Researcher: The target is gas vesicle protein GvpO from Bacillaceae: MKTEEIISTTKDYFREYLAPVHRITAITSRGKNWEVGVEVIEEKEYMKRYGRDQLIGTYLVRLDEDLEVTSFERTSLRKRTSTSIHGEEEAE

The starting antibody Fv, numbered sequentially along each chain (H: heavy, L: light, target residues unprefixed): VH: EVQLVESGGGVVQPGGSLRLSCAVSGFTFSDSAMHWVRQAPGKGLDWVSLILYTSGKTYYADSVKGRFTISRDSSKNSLYLQMNSLRTEDTALYYCAKQEKDEESGFVKGMAIWGQGTMVTVSS VL: DIQMTQSPSSLSASVGDRVTITCRASQSVDFMLNWYQQKPGKAPKLLIYVASSLHSGVPSRFSGSGSGTDFTLTISSLQPEDFATYYCQQRQHMPPTFGPGTKVDIK

Backbone model:
């Protein structure tokens, strides 16, 4: 119920404001607020120097107690063929 | 091509209300947000609000939250801004703007399509 | 809210000059920085998105760079039609705030 609403809110926001969500990786409660891990397939002009390989951008998305998105940040960027073992999104 | 035309601006006293409209023509299927952005005379751009097209979720600048309501009516291809409890600092040219996606990358660029604005003056 | 500053607030330059405008965010906005051009009496026009990508139809003399908190818009050879005010905008944090603008005048 609440988890479904968090997922749908995050997917709708990303689809319409940044890029379609590839995968939701985590949902974490932070008091009354929420943090959502999101992966995006990065197909954009500023990434063309990396050749034709698709890149995976991992984002931390923050929602407030009303389930409104307050911010997002990209925490890692990797080639799509990479495994997730100790990826950039786990740098902490 | 997509065109945006704002209307509903005018002169109103502090505490009053106005409803702005943004007519959208030249249809392009897109899951992209629409925005209101204002600009006080001689001043910079000031983001006001956005609405997500599909979900209808809304976001507001703190300065207008609780007083302004963004909405859309897809049957009329229109975006609205209901402005209540207006203040003198709300005086501005109000633009509606539509986001655009890069078709090849799928990435949302930013506000690529703008109307010409409608003037709102709040004075006693 | 993320505070955006721009430097300089205004400048005068001659046709053919290289013009550089900077934008600074109070917190990291990663690469989520757009540039807009606005001529007097006109709506803003999108120039640059995601810090460095040119919007369709924007002349190649415009370029953007930077990440994190410090960003630069460069016009490699100023043209008469480039007289305008230039605004940066971050889109990473809600609300998506604009900088105060940099006015470019003919010398």
């Amino acid at each position: 119920m609440k988890t479904e609403e968090i997922i749908s809110t995050t997917k709708d926001y990303f689809r319409e404001y940044l890029a379609p969500v590839h995968r939701i990786t985590a949902i974490t409660s932070r008091g009354k607020n929420w943090e959502v891990g999101v992966e995006v397939i990065e197909e954009k002009e500023y990434m063309k120097r990396y050749g034709r390989d698709q890149l995976i951008g991992t984002y931390l998305v923050r929602l407030d107690e009303d389930l409104e998105v307050t911010s997002f940040e990209r925490t890692s960027l990797r080639k799509r063929t990479s495994t997730s073992i100790h990826g950039e999104e786990e740098a902490e | 091509e997509v065109q945006l035309v704002e209307s509903g601006g005018g002169v109103v006293q502090p505490g009053g209300s106005l409803r702005l409209s943004c007519a959208v023509s030249g249809f392009t299927f897109s899951d992209s947000a629409m925005h209101w952005v204002r600009q006080a005379p001689g001043k910079g751009l000031d983001w006001v609000s956005l609405i997500l097209y599909t979900s209808g979720k809304t976001y507001y600048a703190d300065s207008v939250k609780g007083r302004f309501t963004i909405s859309r009516d897809s049957s009329k291809n229109s975006l609205y801004l209901q402005m209540n409890s207006l203040r003198t600092e709300d005086t501005a040219l109000y633009y509606c703007a539509k986001q655009e996606k890069d078709e090849e990358s799928g990435f949302v660029k930013g506000m690529a399509i703008w109307g010409q604005g409608t003037m709102v003056t709040v004075s006693s | 809210d993320i505070q955006m500053t721009q430097s300089p607030s205004s400048l005068s330059a001659s046709v053919g000059d290289r013009v550089t405008i900077t934008c600074r965010a109070s917190q990291s906005v990663d690469f989520m920085l757009n540039w807009y051009q606005q001529k007097p009496g006109k709506a803003p026009k999108l120039l640059i998105y995601v810090a460095s990508s040119l919007h369709s139809g924007v002349p190649s003399r415009f370029s953007g760079s930077g990440s994190g908190t410090d960003f630069t818009l460069t016009i490699s050879s100023l043209q008469p039609e480039d007289f305008a005010t230039y605004y940066c905008q971050q889109r990473q944090h809600m609300p998506p705030t604009f900088g105060p603008g940099t006015k470019v005048d003919i010398k």

Modeller: All structures and binding effects here are predicted from computer models, not measured.

Researcher: Does H:H35L+H:F107Q+H:V108L hurt or help binding?

Modeller: It is predicted to hurt badly. In CDR-H3, H:F107 rests against L18 and A19, whereas glutamine hydrogen-bonds to L18's backbone and touches E43. H:L108 still meets Y17 and L18 but loses valine's backbone hydrogen bond to L18. H:L35 gives up a faint touch on Y17. Disturbing this hydrophobic patch may be the cost.

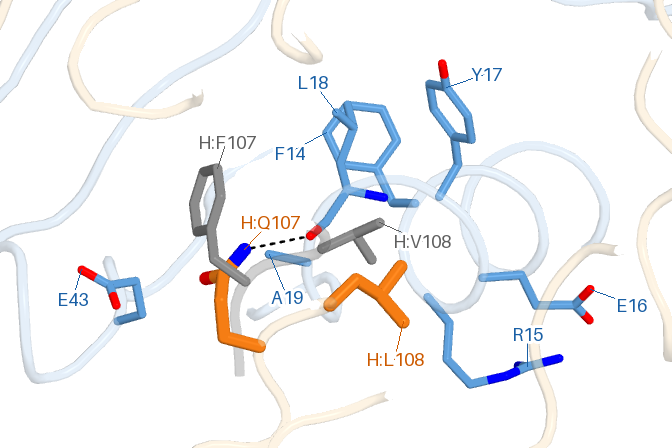
H:F107Q and H:V108L near E16, Y17, L18, A19 and E43, with old side chains gray, new ones orange and target residues blue. Here and below, any dashes link polar atoms that lie close in one sampled model; some don't hold up in repeat predictions, and the text doesn't count them.

Researcher: Can H:S32A+H:E104Y+L:H93Y out-bind the starting design?

Modeller: Yes, in the predictions, and it becomes the current lead. The contacts don't explain why: H:A32 grazes E16 as serine did, H:104 has no stable contact either way, and L:Y93 in CDR-L3 lies against S71 as histidine did.

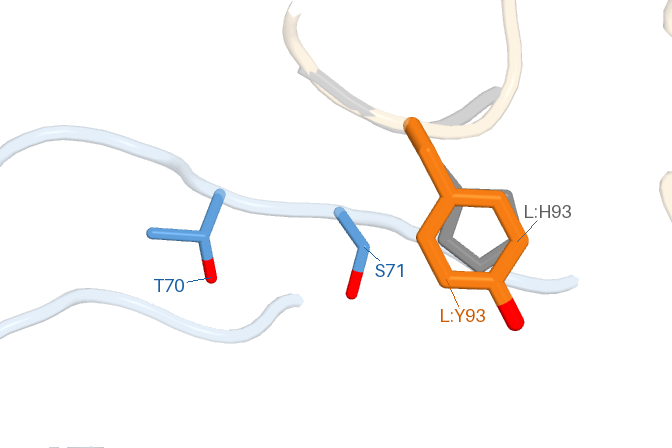
L:H93Y beside T70 and S71.

Researcher: What does H:Y59F+L:Y93S do to binding?

Modeller: It sharply impairs predicted binding. H:Y59 in CDR-H2 contacts Y13, E68 and V69 and hydrogen-bonds to V69's backbone. Phenylalanine, lacking the hydroxyl, keeps only Y13. The small L:S93 merely brushes T70 and S71, so either loss could matter.

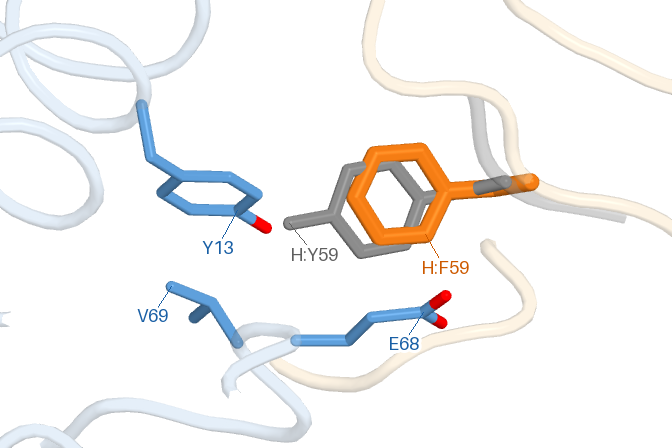
H:Y59F beside Y13, E68 and V69.

Researcher: How does L:D30W+L:Y49H affect recognition of the target?

Modeller: Modelled recognition suffers greatly. L:D30 in CDR-L1 only skims R74, while tryptophan covers R74, S76 and L77. However, L:F31 loses R74, H:F107 loses L18 and H:S105 loses E43, suggesting that the bulky ring displaces other contacts. Framework position L:49 makes no stable contact either way.

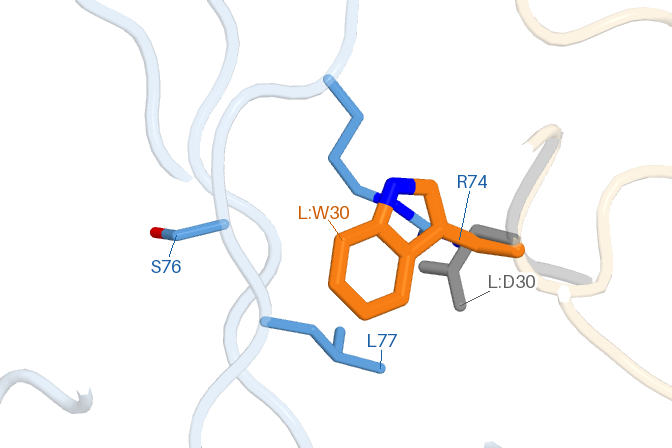
L:D30W near R74, S76 and L77, with the old binder overlaid on the new pose.

Researcher: I only have budget for improvements. Does H:L52P+H:F107I qualify?

Modeller: It doesn't; predicted binding drops steeply, and the models find no reliable placement. In the current lead, H:L52 sits against Y13 and E16, and H:F107 against L18 and Y46. Proline could distort CDR-H2, and isoleucine lacks the broad aromatic face.

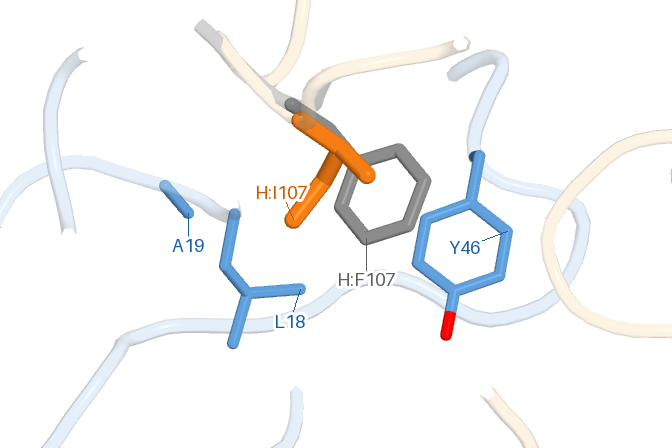
H:F107I near L18, A19 and Y46.

Researcher: Should H:A33K+H:F107I+L:S53M go into affinity maturation?

Modeller: No; it seems to undermine predicted binding severely, again without a dependable pose. H:A33 in CDR-H1 shares a backbone hydrogen bond with E16, so a long lysine may crowd that close approach. H:F107's ring is also gone, while L:S53 only grazed Y46.

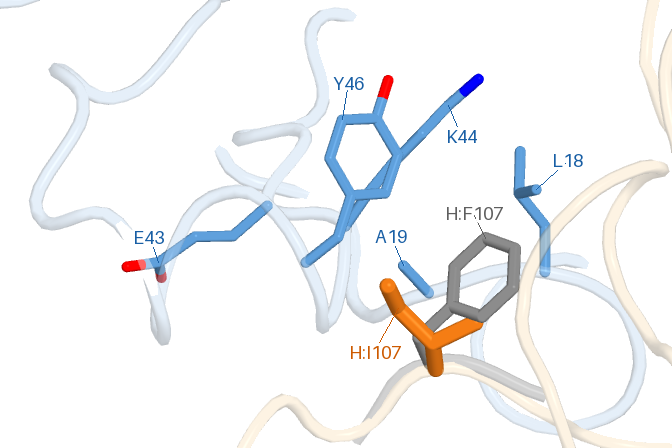
H:F107I near L18, A19, E43, K44 and Y46.

Researcher: Does H:L52H+L:F31Y help or hurt?

Modeller: It hurts considerably in the models. H:H52 still meets Y13 and E16, and L:Y31 keeps R74 while adding a hydrogen bond to the target's Y59. The contacts give no clear reason, though polar histidine may suit Y13's ring less than leucine does.

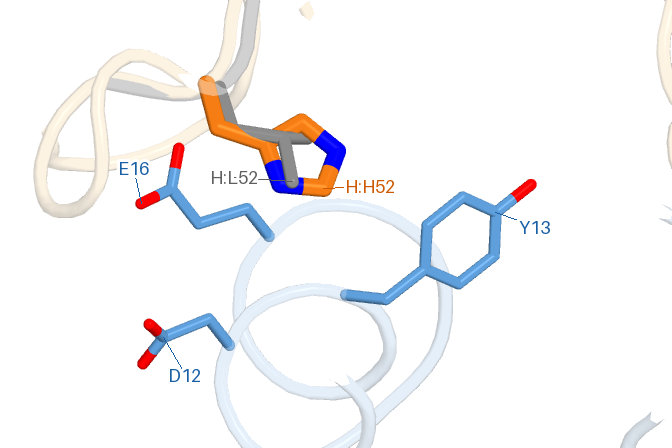
H:L52H beside D12, Y13 and E16.

Researcher: Can H:T54I+L:Y49F out-bind the current lead?

Modeller: No, the predictions roughly tie, so the lead stands. In CDR-H2, isoleucine trades threonine's side-chain hydrogen bond to E16 for packing but keeps the backbone bond, hinting that the hydroxyl is dispensable. L:F49 stays off the target.

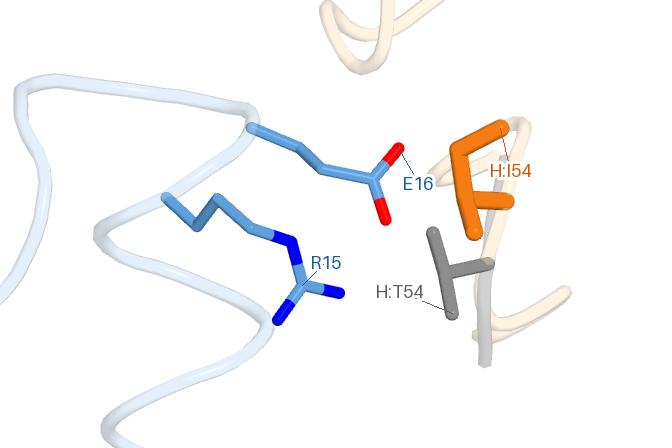
H:T54I beside R15 and E16.

Researcher: What does H:T54D+H:Y59F do?

Modeller: It strongly impairs computed binding. H:D54 keeps only the backbone bond to E16 and puts a negative charge near that glutamate. H:F59 again loses E68 and V69, hydrogen bond included. Charge repulsion and the missing hydroxyl are both plausible causes.

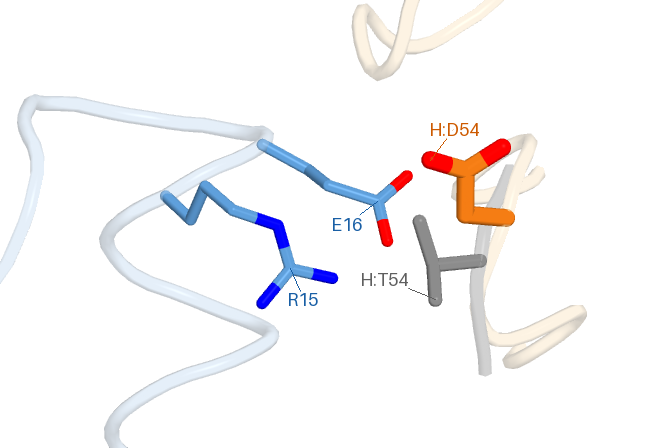
H:T54D beside R15 and E16.

Researcher: What happens to recognition with H:L50R+H:L52A+H:F107L?

Modeller: Predicted recognition suffers heavily, and no convincing pose emerges. H:L50 in CDR-H2 lay against Y17, where arginine might bury a charge. Alanine shortens the side chain facing Y13 and E16, and H:L107 removes the ring beside L18 and Y46. Three hydrophobic contacts change together, so none can be singled out.

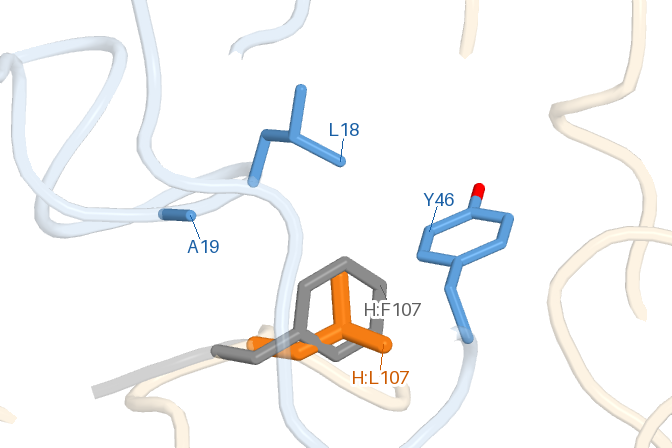
H:F107L near L18, A19 and Y46.

Researcher: Does H:T58S+H:Q99L earn a place in my budget?

Modeller: It does; predicted binding goes up, and this becomes the current lead. At the base of CDR-H3, H:Q99 hydrogen-bonded to E16's backbone, whereas leucine nestles against Y17. H:S58 skims E68 just as threonine did. Nonpolar packing on Y17 is the likelier explanation, although the substitutions aren't separated and H:F107 slips off L18.

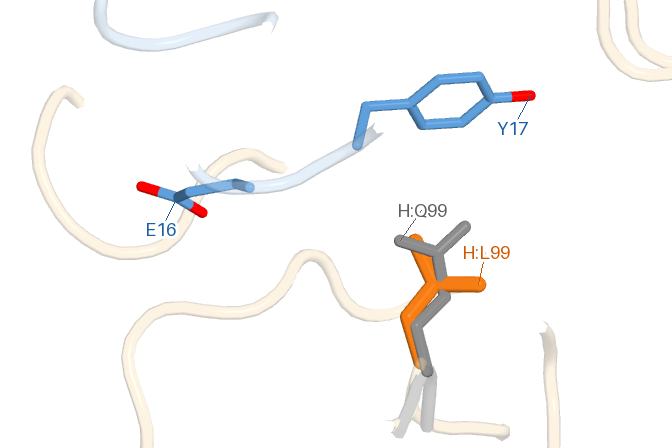
H:Q99L beside E16 and Y17.

Researcher: Should H:T54S+L:M32V go forward for maturation?

Modeller: It's optional; modelled binding seems unaffected, and the lead is kept. Serine preserves the hydrogen bonds that H:T54 now makes to R15 and E16. In CDR-L1, the shorter L:V32 keeps F72 but loses L18, at no evident net cost.

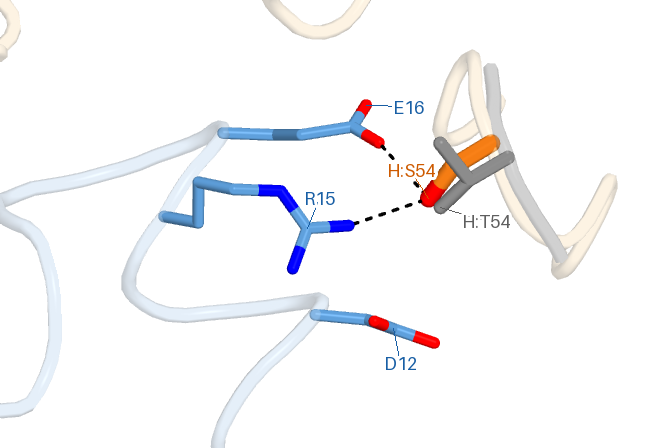
H:T54S beside D12, R15 and E16.

Researcher: Does H:Y53P+L:F31Y hurt or help?

Modeller: It is expected to hurt. H:Y53 in CDR-H2 hydrogen-bonds to E16 through its backbone; proline, with no amide hydrogen to donate, only leans on E16. L:Y31 again bonds to the target's Y59 and also touches Y46. The lost backbone bond may outweigh these gains, but L:F31Y could itself be unfavorable.

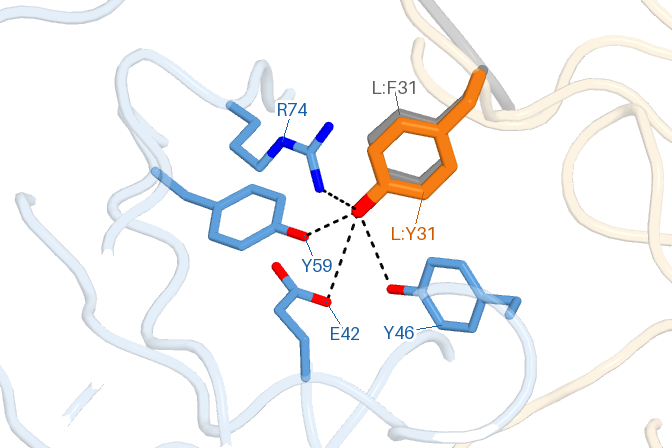
L:F31Y among E42, Y46, Y59 and R74.

Researcher: Can H:D31N+H:A33P+L:Y93R beat the current lead?

Modeller: No, it falls far short in the predictions. In CDR-H1, neutral H:N31 loses aspartate's salt bridge with R15, and H:P33 loses the backbone bond to E16. L:R93 keeps S71 but brings a positive charge near R62. H:Y59 also lets go of V69. Any of these could contribute.

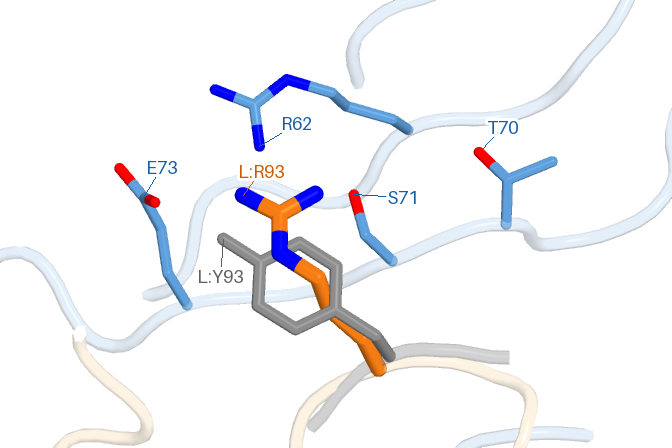
L:Y93R near R62, T70, S71 and E73.

Researcher: What does H:Y59F+L:F31M+L:R91P do to binding?

Modeller: It greatly impairs predicted binding. H:F59 retains Y13 and E68 but loses the V69 bond. L:M31 hardly reaches R74, where phenylalanine's ring lay. In CDR-L3, L:P91 stays against Y17, but a bond from its own backbone replaces arginine's bond to Y17's backbone. H:Y59F recurs in poor variants, though never alone.

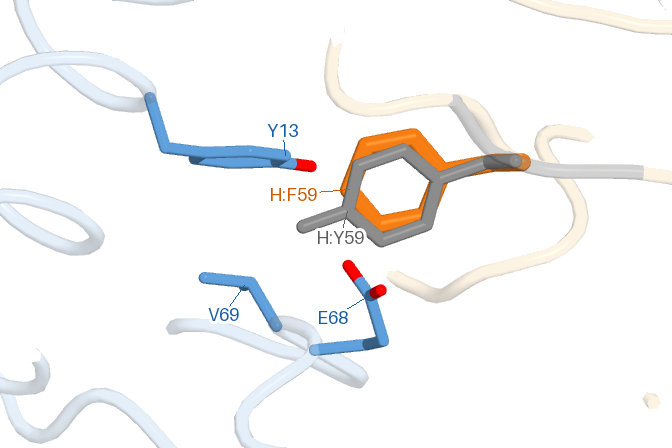
H:Y59F beside Y13, E68 and V69.

Researcher: How does H:T54S+H:A112G affect recognition?

Modeller: Modelled recognition looks essentially the same, so the lead stays. Serine again keeps the bonds to R15 and E16, suggesting that threonine's methyl adds little. H:112 in CDR-H3 has no lasting target contact as alanine or glycine.

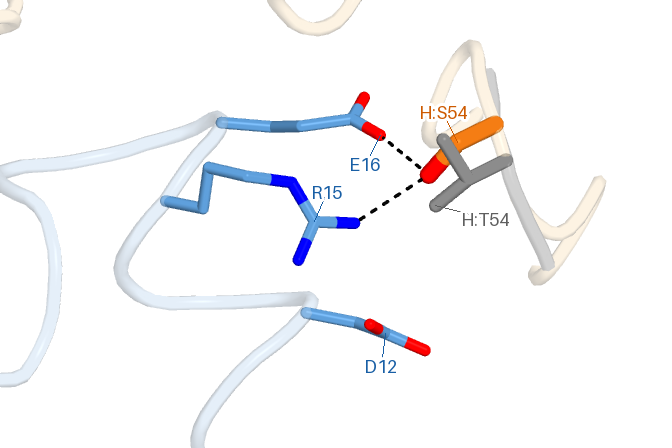
H:T54S beside D12, R15 and E16.

Researcher: Is L:S52D+L:H55Y worth my budget?

Modeller: It isn't; predicted binding is flat. Both positions lie in CDR-L2, and neither holds a contact with the target before or after, which probably explains the tie.

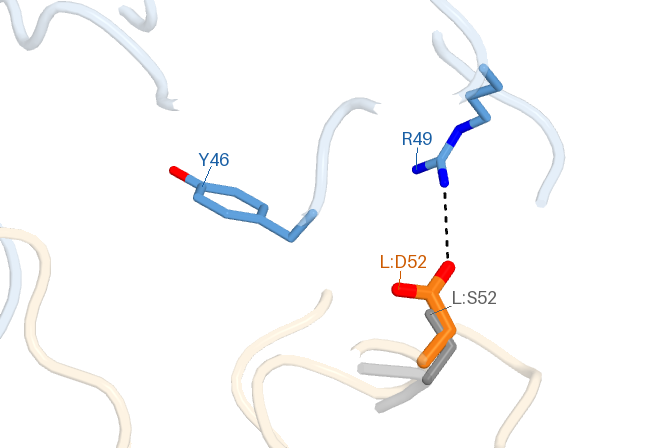
L:S52D with Y46 and R49.

Researcher: Which design is best overall?

Modeller: The lead from round 11, carrying H:S32A+H:T58S+H:Q99L+H:E104Y+L:H93Y. It is predicted to bind far better than the start, with moderate confidence in its interface.

Its sequence: VH: EVQLVESGGGVVQPGGSLRLSCAVSGFTFSDAAMHWVRQAPGKGLDWVSLILYTSGKSYYADSVKGRFTISRDSSKNSLYLQMNSLRTEDTALYYCAKLEKDEYSGFVKGMAIWGQGTMVTVSS VL: DIQMTQSPSSLSASVGDRVTITCRASQSVDFMLNWYQQKPGKAPKLLIYVASSLHSGVPSRFSGSGSGTDFTLTISSLQPEDFATYYCQQRQYMPPTFGPGTKVDIK

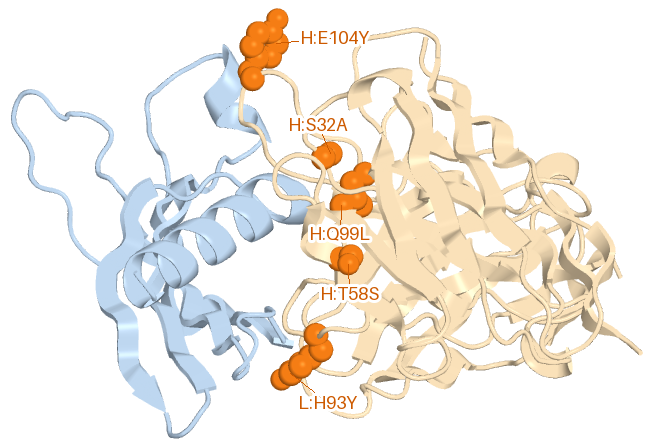
The final complex, with the target pale blue, the binder pale orange and side chains that differ from the start as orange spheres.

Researcher: What does this target want from a binder?

Modeller: The predictions favor nonpolar side chains around the helical stretch bearing Y13, Y17 and L18: leucines at H:50, H:52 and H:99, and valine at H:108. They also favor keeping the backbone hydrogen bonds from H:33 and H:53 to E16 and from H:108 to L18, with an acid at H:31 facing R15.

Along V69 to R74, they favor tyrosine at H:59 for its hydroxyl, tyrosine at L:93 against S71, phenylalanine at L:31 against R74, and the backbone pairing of L:Q92 with F72 and L:M94 with T70. H:54 appears to tolerate threonine, serine or isoleucine.

They argue against prolines at the contacting loop positions tried, like charges near E16 or R62, tryptophan at L:30, and replacing H:F107. Every substitution came with others, so these preferences remain inferences.